# A helical minibinder for bacterial purine nucleoside phosphorylase

A lone arginine supplies the only charged side chain at this site on a bacterial purine nucleoside phosphorylase. It projects from a helix beside a largely nonpolar patch and a loop containing glycine and proline.

Target sequence: MPLVKNRILVSACLLGQPVRYDGKAKTLLHPLIQQWQEEGRLVVICPELAGGMPVPRPPAEIGARQDGKDVLLGEARVTDTSGADVTDEFIAGARIALNVAQAQGCRFALLMEGSPSCGSQMIYDGSFSGQKHAGTGVTAALLRQNGIQVFSQNTIEDLRIAVQSAH

Starting minibinder, 74 residues: DPELDRLLRDAGEFREFSARNKRRFRQRYEDAVRLGESERAVREARGNKENAEQYFDLVDRVFRQFLREWLASQ

In silico complex, binder last:
Amino acid sequence: MPLVKNRILVSACLLGQPVRYDGKAKTLLHPLIQQWQEEGRLVVICPELAGGMPVPRPPAEIGARQDGKDVLLGEARVTDTSGADVTDEFIAGARIALNVAQAQGCRFALLMEGSPSCGSQMIYDGSFSGQKHAGTGVTAALLRQNGIQVFSQNTIEDLRIAVQSAH
Amino acid sequence: DPELDRLLRDAGEFREFSARNKRRFRQRYEDAVRLGESERAVREARGNKENAEQYFDLVDRVFRQFLREWLASQ
């Protein structure tokens, strides 16, 4: 029986796993999540845990109003509130997420918006002040560069349309 | 075959990364117990050890399964 193509890589915290930096989840309560789980379409990942980071962990931001594309080019760093440089961990997690997505036939990703790993449209700006700017997280950027369409909890209807149009 | 060579390299890198992280979190937990750290610190270190074991074992199984299926399709 052939593998199901057009699967969805999904952030573990959106499915209720308590793996965010503060040890909480951000469970997405949406009928499509249940539907896709029943179809066997969801592939679960936490890129920050995959990168070897613990729970809890200090929150992290990409510096200097840069984004995940800049991190992948070696032009930006990811730092946390303890002052540690966690760039290598974020890159390792992104590479693992990409390899899992490729191995599992994921054409799409549903990622946590705002995260320095997973933000698809907006991320924090590196000032640790709650300010955001337009940009992508490290994992989101790597997935897009490799042909995977990336959505968030804020764009799940666009994901539904993309999934329905895929064949 | 360049695609097979790439897949084998990736699997080896992830296996080494997985083993290193499982050892690191196990060692952290054992140290927390040995040094008599707080109940909260021990509980968090144990959870991280358990998460690492479960998560990296899952990732290792996914990559092994993908490689087996790729080889069977050649």
């Amino acid at each position: 029986m052939p593998l199901v193509k057009n699967r969805i890589l999904v952030s573990a915290c959106l499915l209720g796993q308590p793996v965010r930096y503060d040890g909480k989840a951000k469970t997405l309560l949406h009928p499509l999540i249940q539907q896709w789980q029943e179809e066997g379409r969801l592939v679960v990942i936490c890129p920050e845990l995959a990168g070897g980071m613990p729970v809890p962990r200090p929150p992290a931001e990409i510096g200097a109003r840069q984004d995940g594309k800049d991190v992948l080019l070696g032009e930006a760093r990811v730092t946390d509130t303890s002052g540690a440089d966690v760039t290598d961990e974020f890159i390792a997690g992104a590479r693992i997420a990409l390899n899992v997505a490729q191995a599992q036939g994921c054409r799409f990703a549903l990622l946590m918006e705002g995260s320095p790993s997973c933000g698809s449209q907006m991320i924090y700006d590196g000032s640790f002040s709650g300010q955001k700017h337009a940009g992508t997280g490290v994992t989101a950027a790597l997935l897009r560069q490799n042909g995977i369409q990336v959505f968030s909890q804020n764009t799940i209807e666009d994901l539904r349309i993309a999934v329905q149009s895929a064949h | 075959d360049p695609e097979l060579d790439r897949l084998l390299r990736d699997a080896g890198e992830f296996r080494e990364f997985s083993a290193r992280n499982k050892r690191r979190f196990r060692q952290r937990y054992e140290d927390a117990v040995r040094l008599g750290e707080s109940e909260r610190a021990v509980r968090e270190a144990r959870g991280n050890k358990e998460n690492a074991e479960q998560y990296f074992d899952l990732v290792d199984r996914v990559f092994r399964q993908f490689l087996r299926e790729w080889l069977a399709s050649q």

All structures and binding outcomes here are computed rather than measured. Each round applies one or two swaps to the baseline, the best binder so far.

## The nonpolar patch and its flanks

Round 1 makes the swap Tyr55→Met in the binder's second helix, where tyrosine rests against target Ile45 and Ala50. Predicted binding improves greatly, and the variant becomes the baseline. Methionine keeps both contacts and adds target Cys46 and Leu49, suggesting that a flexible chain fits this patch better than a bulky ring.

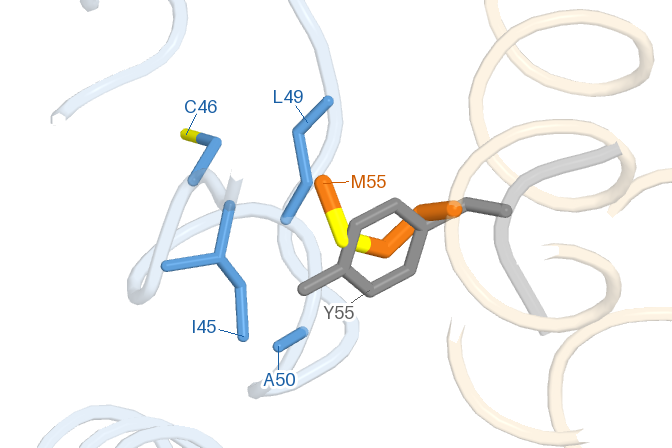
Tyr55→Met beside target Ile45, Cys46, Leu49 and Ala50, with the old side chain gray, the new one orange and target residues blue. In every panel, a dashed line is a polar contact in that particular model; the text follows the consensus of the predictions, so the two can differ.

Round 2 tests Leu7→Ala + Glu44→Leu. Leu7, in the binder's first helix, meets target Asn99, while Glu44, in the second, meets target Pro56. The modelled affinity roughly equals that of the baseline, which is retained. Ala7 has no stable contact and Leu44 only grazes the proline, so neither original side chain seems essential here.

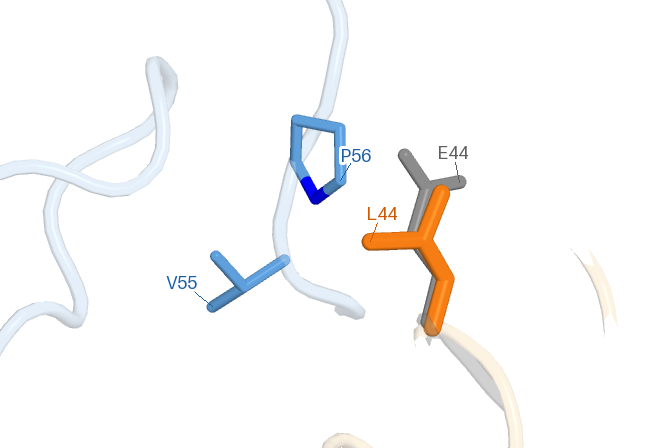
Glu44→Leu beside target Val55 and Pro56.

Round 3 alters the first helix with Phe14→Asn + Asn21→Gln, replacing a ring that lies on target Ile96 and an amide that brushes target Gly52. In silico, the pair should sharply lower affinity, and it is dropped. The variant cannot be placed reliably on the target. Lost hydrophobic packing is a plausible cause, though this round does not separate the swaps.

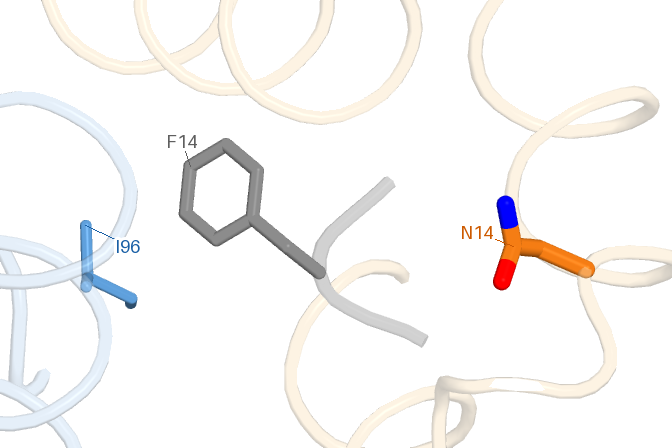
Phe14→Asn, overlaid on the earlier pose, beside target Ile96.

Round 4 combines Glu44→Arg + Glu69→His, where the first glutamate touches target Pro56 and the second skims target Met1 and Leu3. Predicted binding is essentially unchanged, and the baseline stands. Arg44 still meets the proline, while His69 has no lasting partner. The proline contact may depend more on a side chain's carbon stem than on its charge.

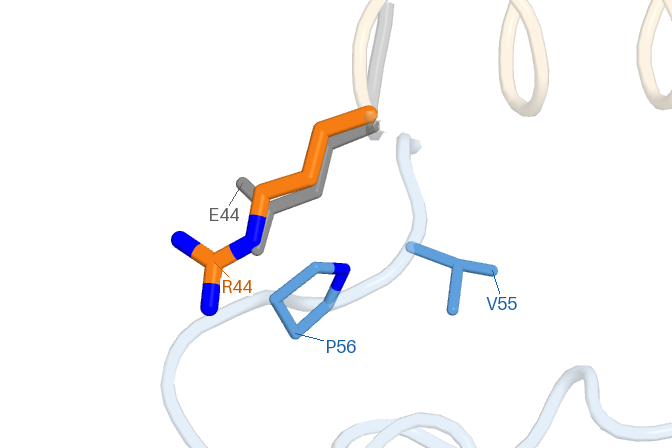
Glu44→Arg beside target Val55 and Pro56.

Round 5 applies Met55→Tyr + Val62→Ile. The methionine covers target Ile45, Cys46, Leu49 and Ala50, and the valine touches target Gln104. Computed affinity trails far behind the baseline, so neither swap is kept. No dependable binding mode emerges. Given round 1, tyrosine is the likelier cause, although isoleucine may contribute.

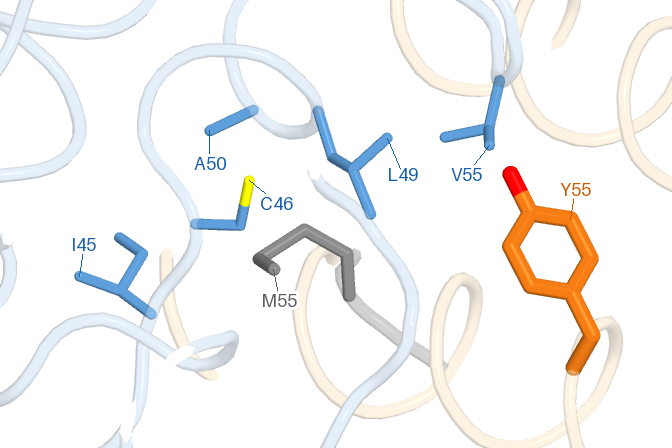
Met55→Tyr, overlaid on the earlier pose, near target Ile45, Cys46, Leu49 and Ala50.

Round 6 changes the neighbouring binder position with Phe56→Lys, removing a ring that sits against target Ala50. The swap is expected to weaken binding greatly and is discarded. The binder's placement becomes uncertain, perhaps because lysine brings a charge to a nonpolar surface that cannot compensate for its lost hydration.

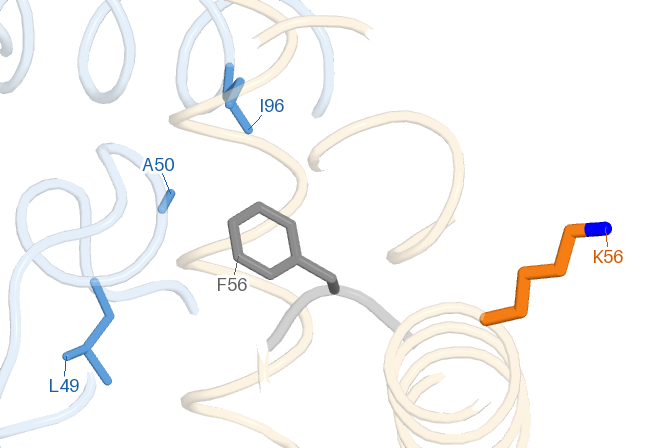
Phe56→Lys, overlaid on the earlier pose, near target Leu49, Ala50 and Ile96.

Round 7 introduces Met55→Ile + Gln65→Glu. The methionine spans the patch around target Leu49, whereas the glutamine has no consistent contact. Predicted binding improves, and both swaps enter the baseline. Ile55 holds target Ile45, Leu49 and Ala50 but gives up Cys46, and Glu65 just reaches target Gln104. These contacts do not clearly explain the gain or assign it to either swap.

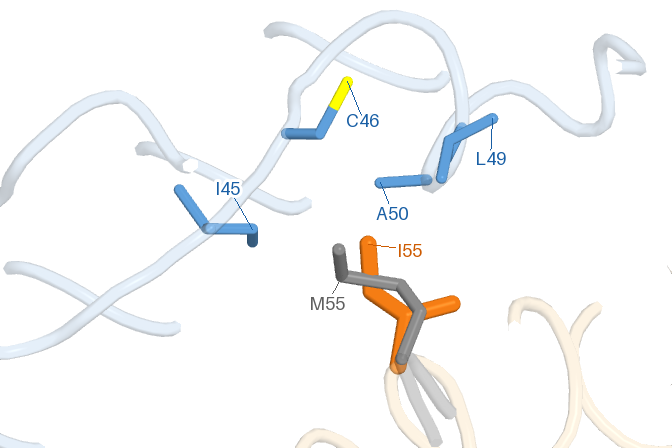
Met55→Ile beside target Ile45, Cys46, Leu49 and Ala50.

## The target's arginine-bearing helix

Round 8 tests Phe14→Asn alone, with the ring now lying across target Arg95, Ile96 and Asn99. Modelled affinity falls far below the baseline, and phenylalanine stays. Again there is no trustworthy pose. A small polar amide probably cannot replace the ring's broad cover of this helix, which could also account for round 3.

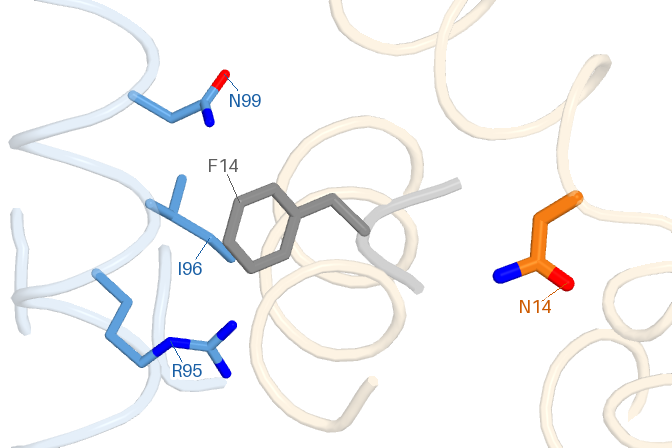
Phe14→Asn, overlaid on the earlier pose, beside target Arg95, Ile96 and Asn99.

Round 9 makes Val62→Asn, where valine leans on target Gln104. In silico, the swap should raise affinity, and it is carried forward. Asn62 hydrogen-bonds to target Asn99 and contacts Val100 and Ala103 on the same helix. Binder Leu58 gains target Ile45 and Val100, while binder Ile55 and Phe56 lose target Ile45 and Ala50, respectively. The paired amides and the repacking may both help.

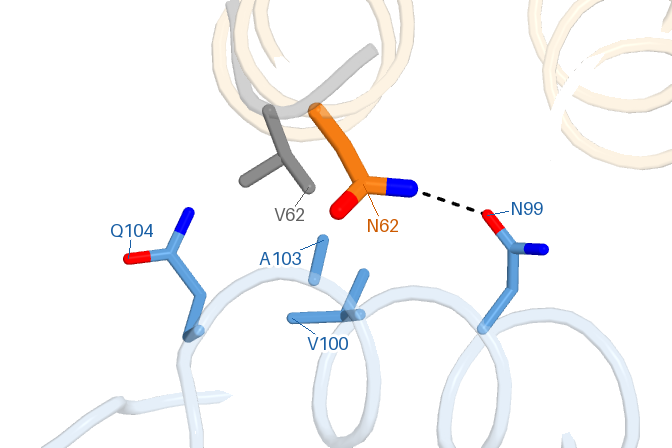
Val62→Asn beside target Asn99, Val100, Ala103 and Gln104.

Round 10 pairs Asp10→Glu + Glu44→Arg. Asp10 forms a salt bridge with target Arg95, and Glu44 rests on target Pro56. Predicted binding is much reduced, and the pair is set aside. The complex is too uncertain to reveal new contacts. Since Arg44 is tolerated in round 4, the longer acid at position 10 may disturb the salt bridge, though the baselines differ.

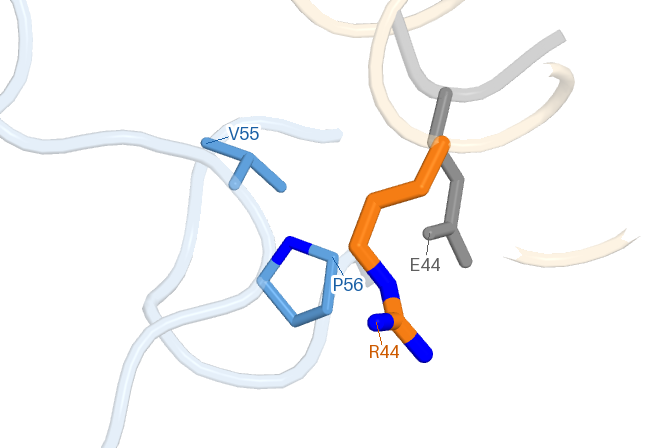
Glu44→Arg near target Val55 and Pro56.

## Along the binder's second helix

Round 11 tries Ile55→Met, with isoleucine now touching target Leu49 and Ala50. Computed affinity trails the baseline by a wide margin, so isoleucine remains. Methionine adds target Ile45 and Cys46, but the binder shifts. Its Asp10 and Glu13 trade salt bridges with target Arg95 for hydrogen bonds to target Asn99, and its Phe14 leaves the arginine and gains target Val100. Extra local packing apparently costs more valuable contacts elsewhere.

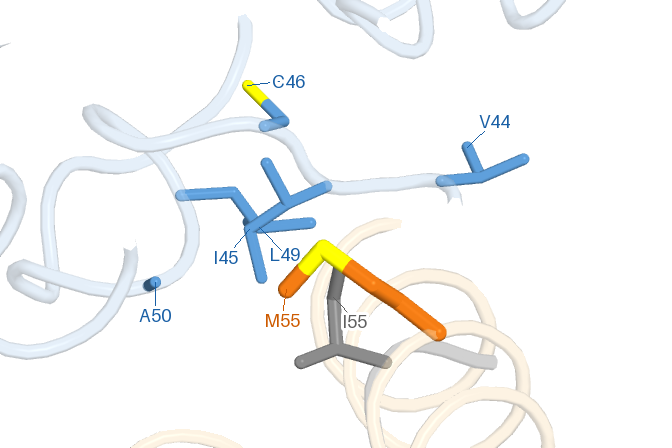
Ile55→Met, with the old binder overlaid on the new pose, near target Ile45, Cys46, Leu49 and Ala50.

Round 12 places Glu44→Trp at the contact with target Pro56. The swap is predicted to lower affinity steeply and is not retained. Tryptophan reaches target Gly23 and Val55 as well as the proline, but binder Leu58 loses target Ile45 and binder Asn62 loses target Val100. The large ring may loosen packing further along the helix.

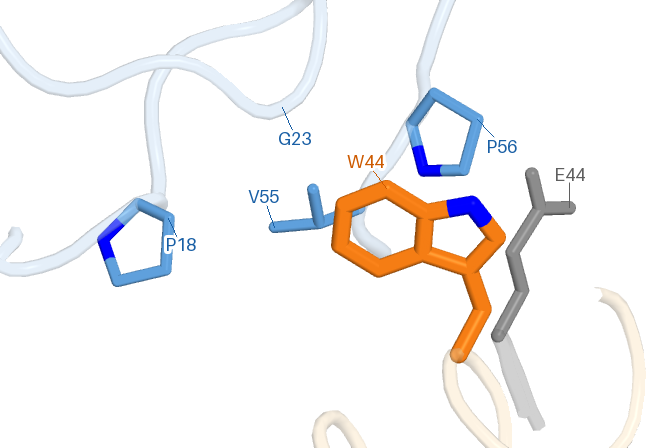
Glu44→Trp among target Pro18, Gly23, Val55 and Pro56.

Round 13 tests Asn48→Asp + Ile55→Arg. Asn48 lies against target Pro54 and Val55 and hydrogen-bonds to the latter's backbone, while Ile55 meets target Leu49 and Ala50. Modelled binding is far weaker, and the baseline holds. No reliable pose is found. Either swap could be responsible, since aspartate lacks the amide's hydrogen-bond donor and arginine brings charge to the nonpolar patch.

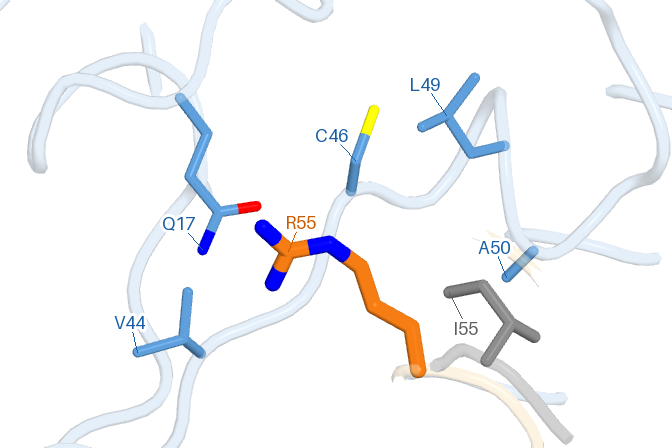
Ile55→Arg, overlaid on the earlier pose, near target Val44, Cys46, Leu49 and Ala50.

Round 14 applies Ala11→Met + Asn62→Gln. The alanine grazes target Asn99, to which Asn62 hydrogen-bonds while touching target Val100 and Ala103. Expected affinity falls far short of the baseline, and both swaps are dropped. Met11 finds no steady partner, and Gln62 turns to target Val43 and the backbone of Val44. The binder shifts, bringing its Leu7 and Asp10 onto target Ala103 and breaking both salt bridges to target Arg95. Either longer side chain might drive this displacement.

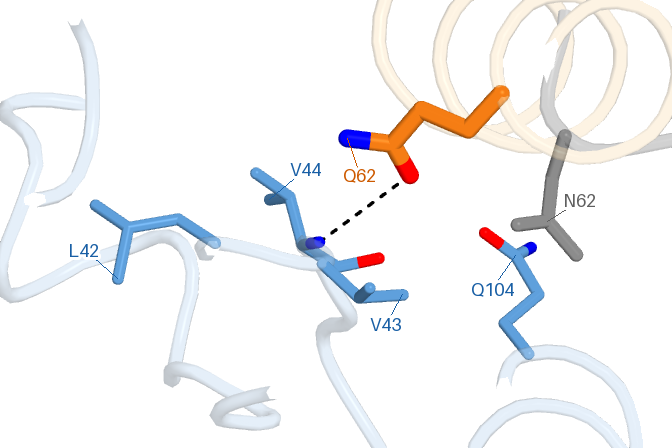
Asn62→Gln, with the old binder overlaid on the new pose, near target Leu42, Val43, Val44 and Gln104.

Round 15 combines Ile55→Met + Phe66→Leu, where isoleucine contacts target Leu49 and Ala50 and phenylalanine contacts target Ala103. In silico, the pair should raise affinity, and it joins the baseline. Met55 adds target Ile45, which binder Leu58 releases, and Leu66 keeps the alanine contact. Methionine alone fares much worse on the same baseline in round 11, so Leu66 makes the difference in this setting. Its smaller size may let the helix accommodate methionine without shifting.

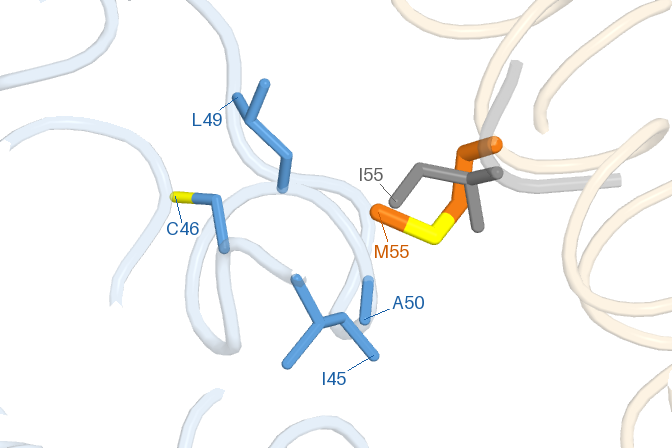
Ile55→Met beside target Ile45, Cys46, Leu49 and Ala50.

## The whole interface

The round 15 variant ranks best overall, with predicted binding far stronger than the starting design's. It differs from the start by Tyr55→Met + Val62→Asn + Gln65→Glu + Phe66→Leu.

Final sequence: DPELDRLLRDAGEFREFSARNKRRFRQRYEDAVRLGESERAVREARGNKENAEQMFDLVDRNFRELLREWLASQ

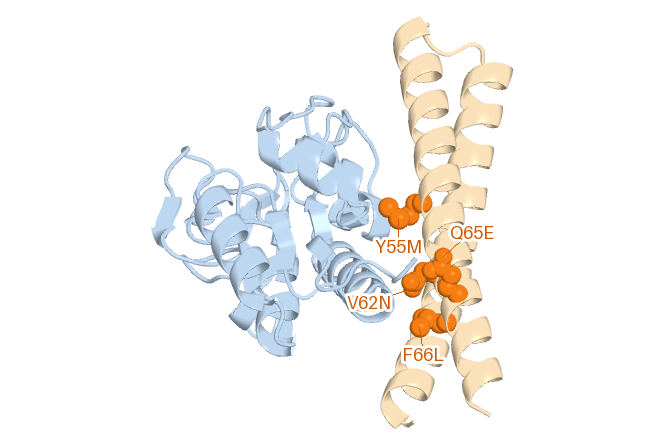
The final complex, with the target pale blue, the binder pale orange and side chains that differ from the start as orange spheres.

On the binder's first helix, the predictions favor an aromatic Phe14 across target Arg95, Ile96 and Asn99, with acidic Glu13 bridging to the arginine and Asp10 probably best left alone. Binder Phe17, Arg24 and Phe25 extend the interface toward target Gly51, Gly52 and Pro54, although no swap tests them.

On the second helix, they favor methionine or isoleucine at position 55 against target Leu49 and Ala50, with the choice depending on the rest of the helix. The best combination pairs Met55 with Leu66, retains Phe56 and lets Glu65 hydrogen-bond to target Gln104. Short amides complete it, with Asn48 bonding to the target's Val55 backbone and Asn62 to its Asn99 and Gln104.

The predictions disfavor a small polar residue at binder position 14, tryptophan at 44, tyrosine at 55, and positive charge at 56 and probably 55. They also caution against added local contacts that pull the binder away from target Arg95.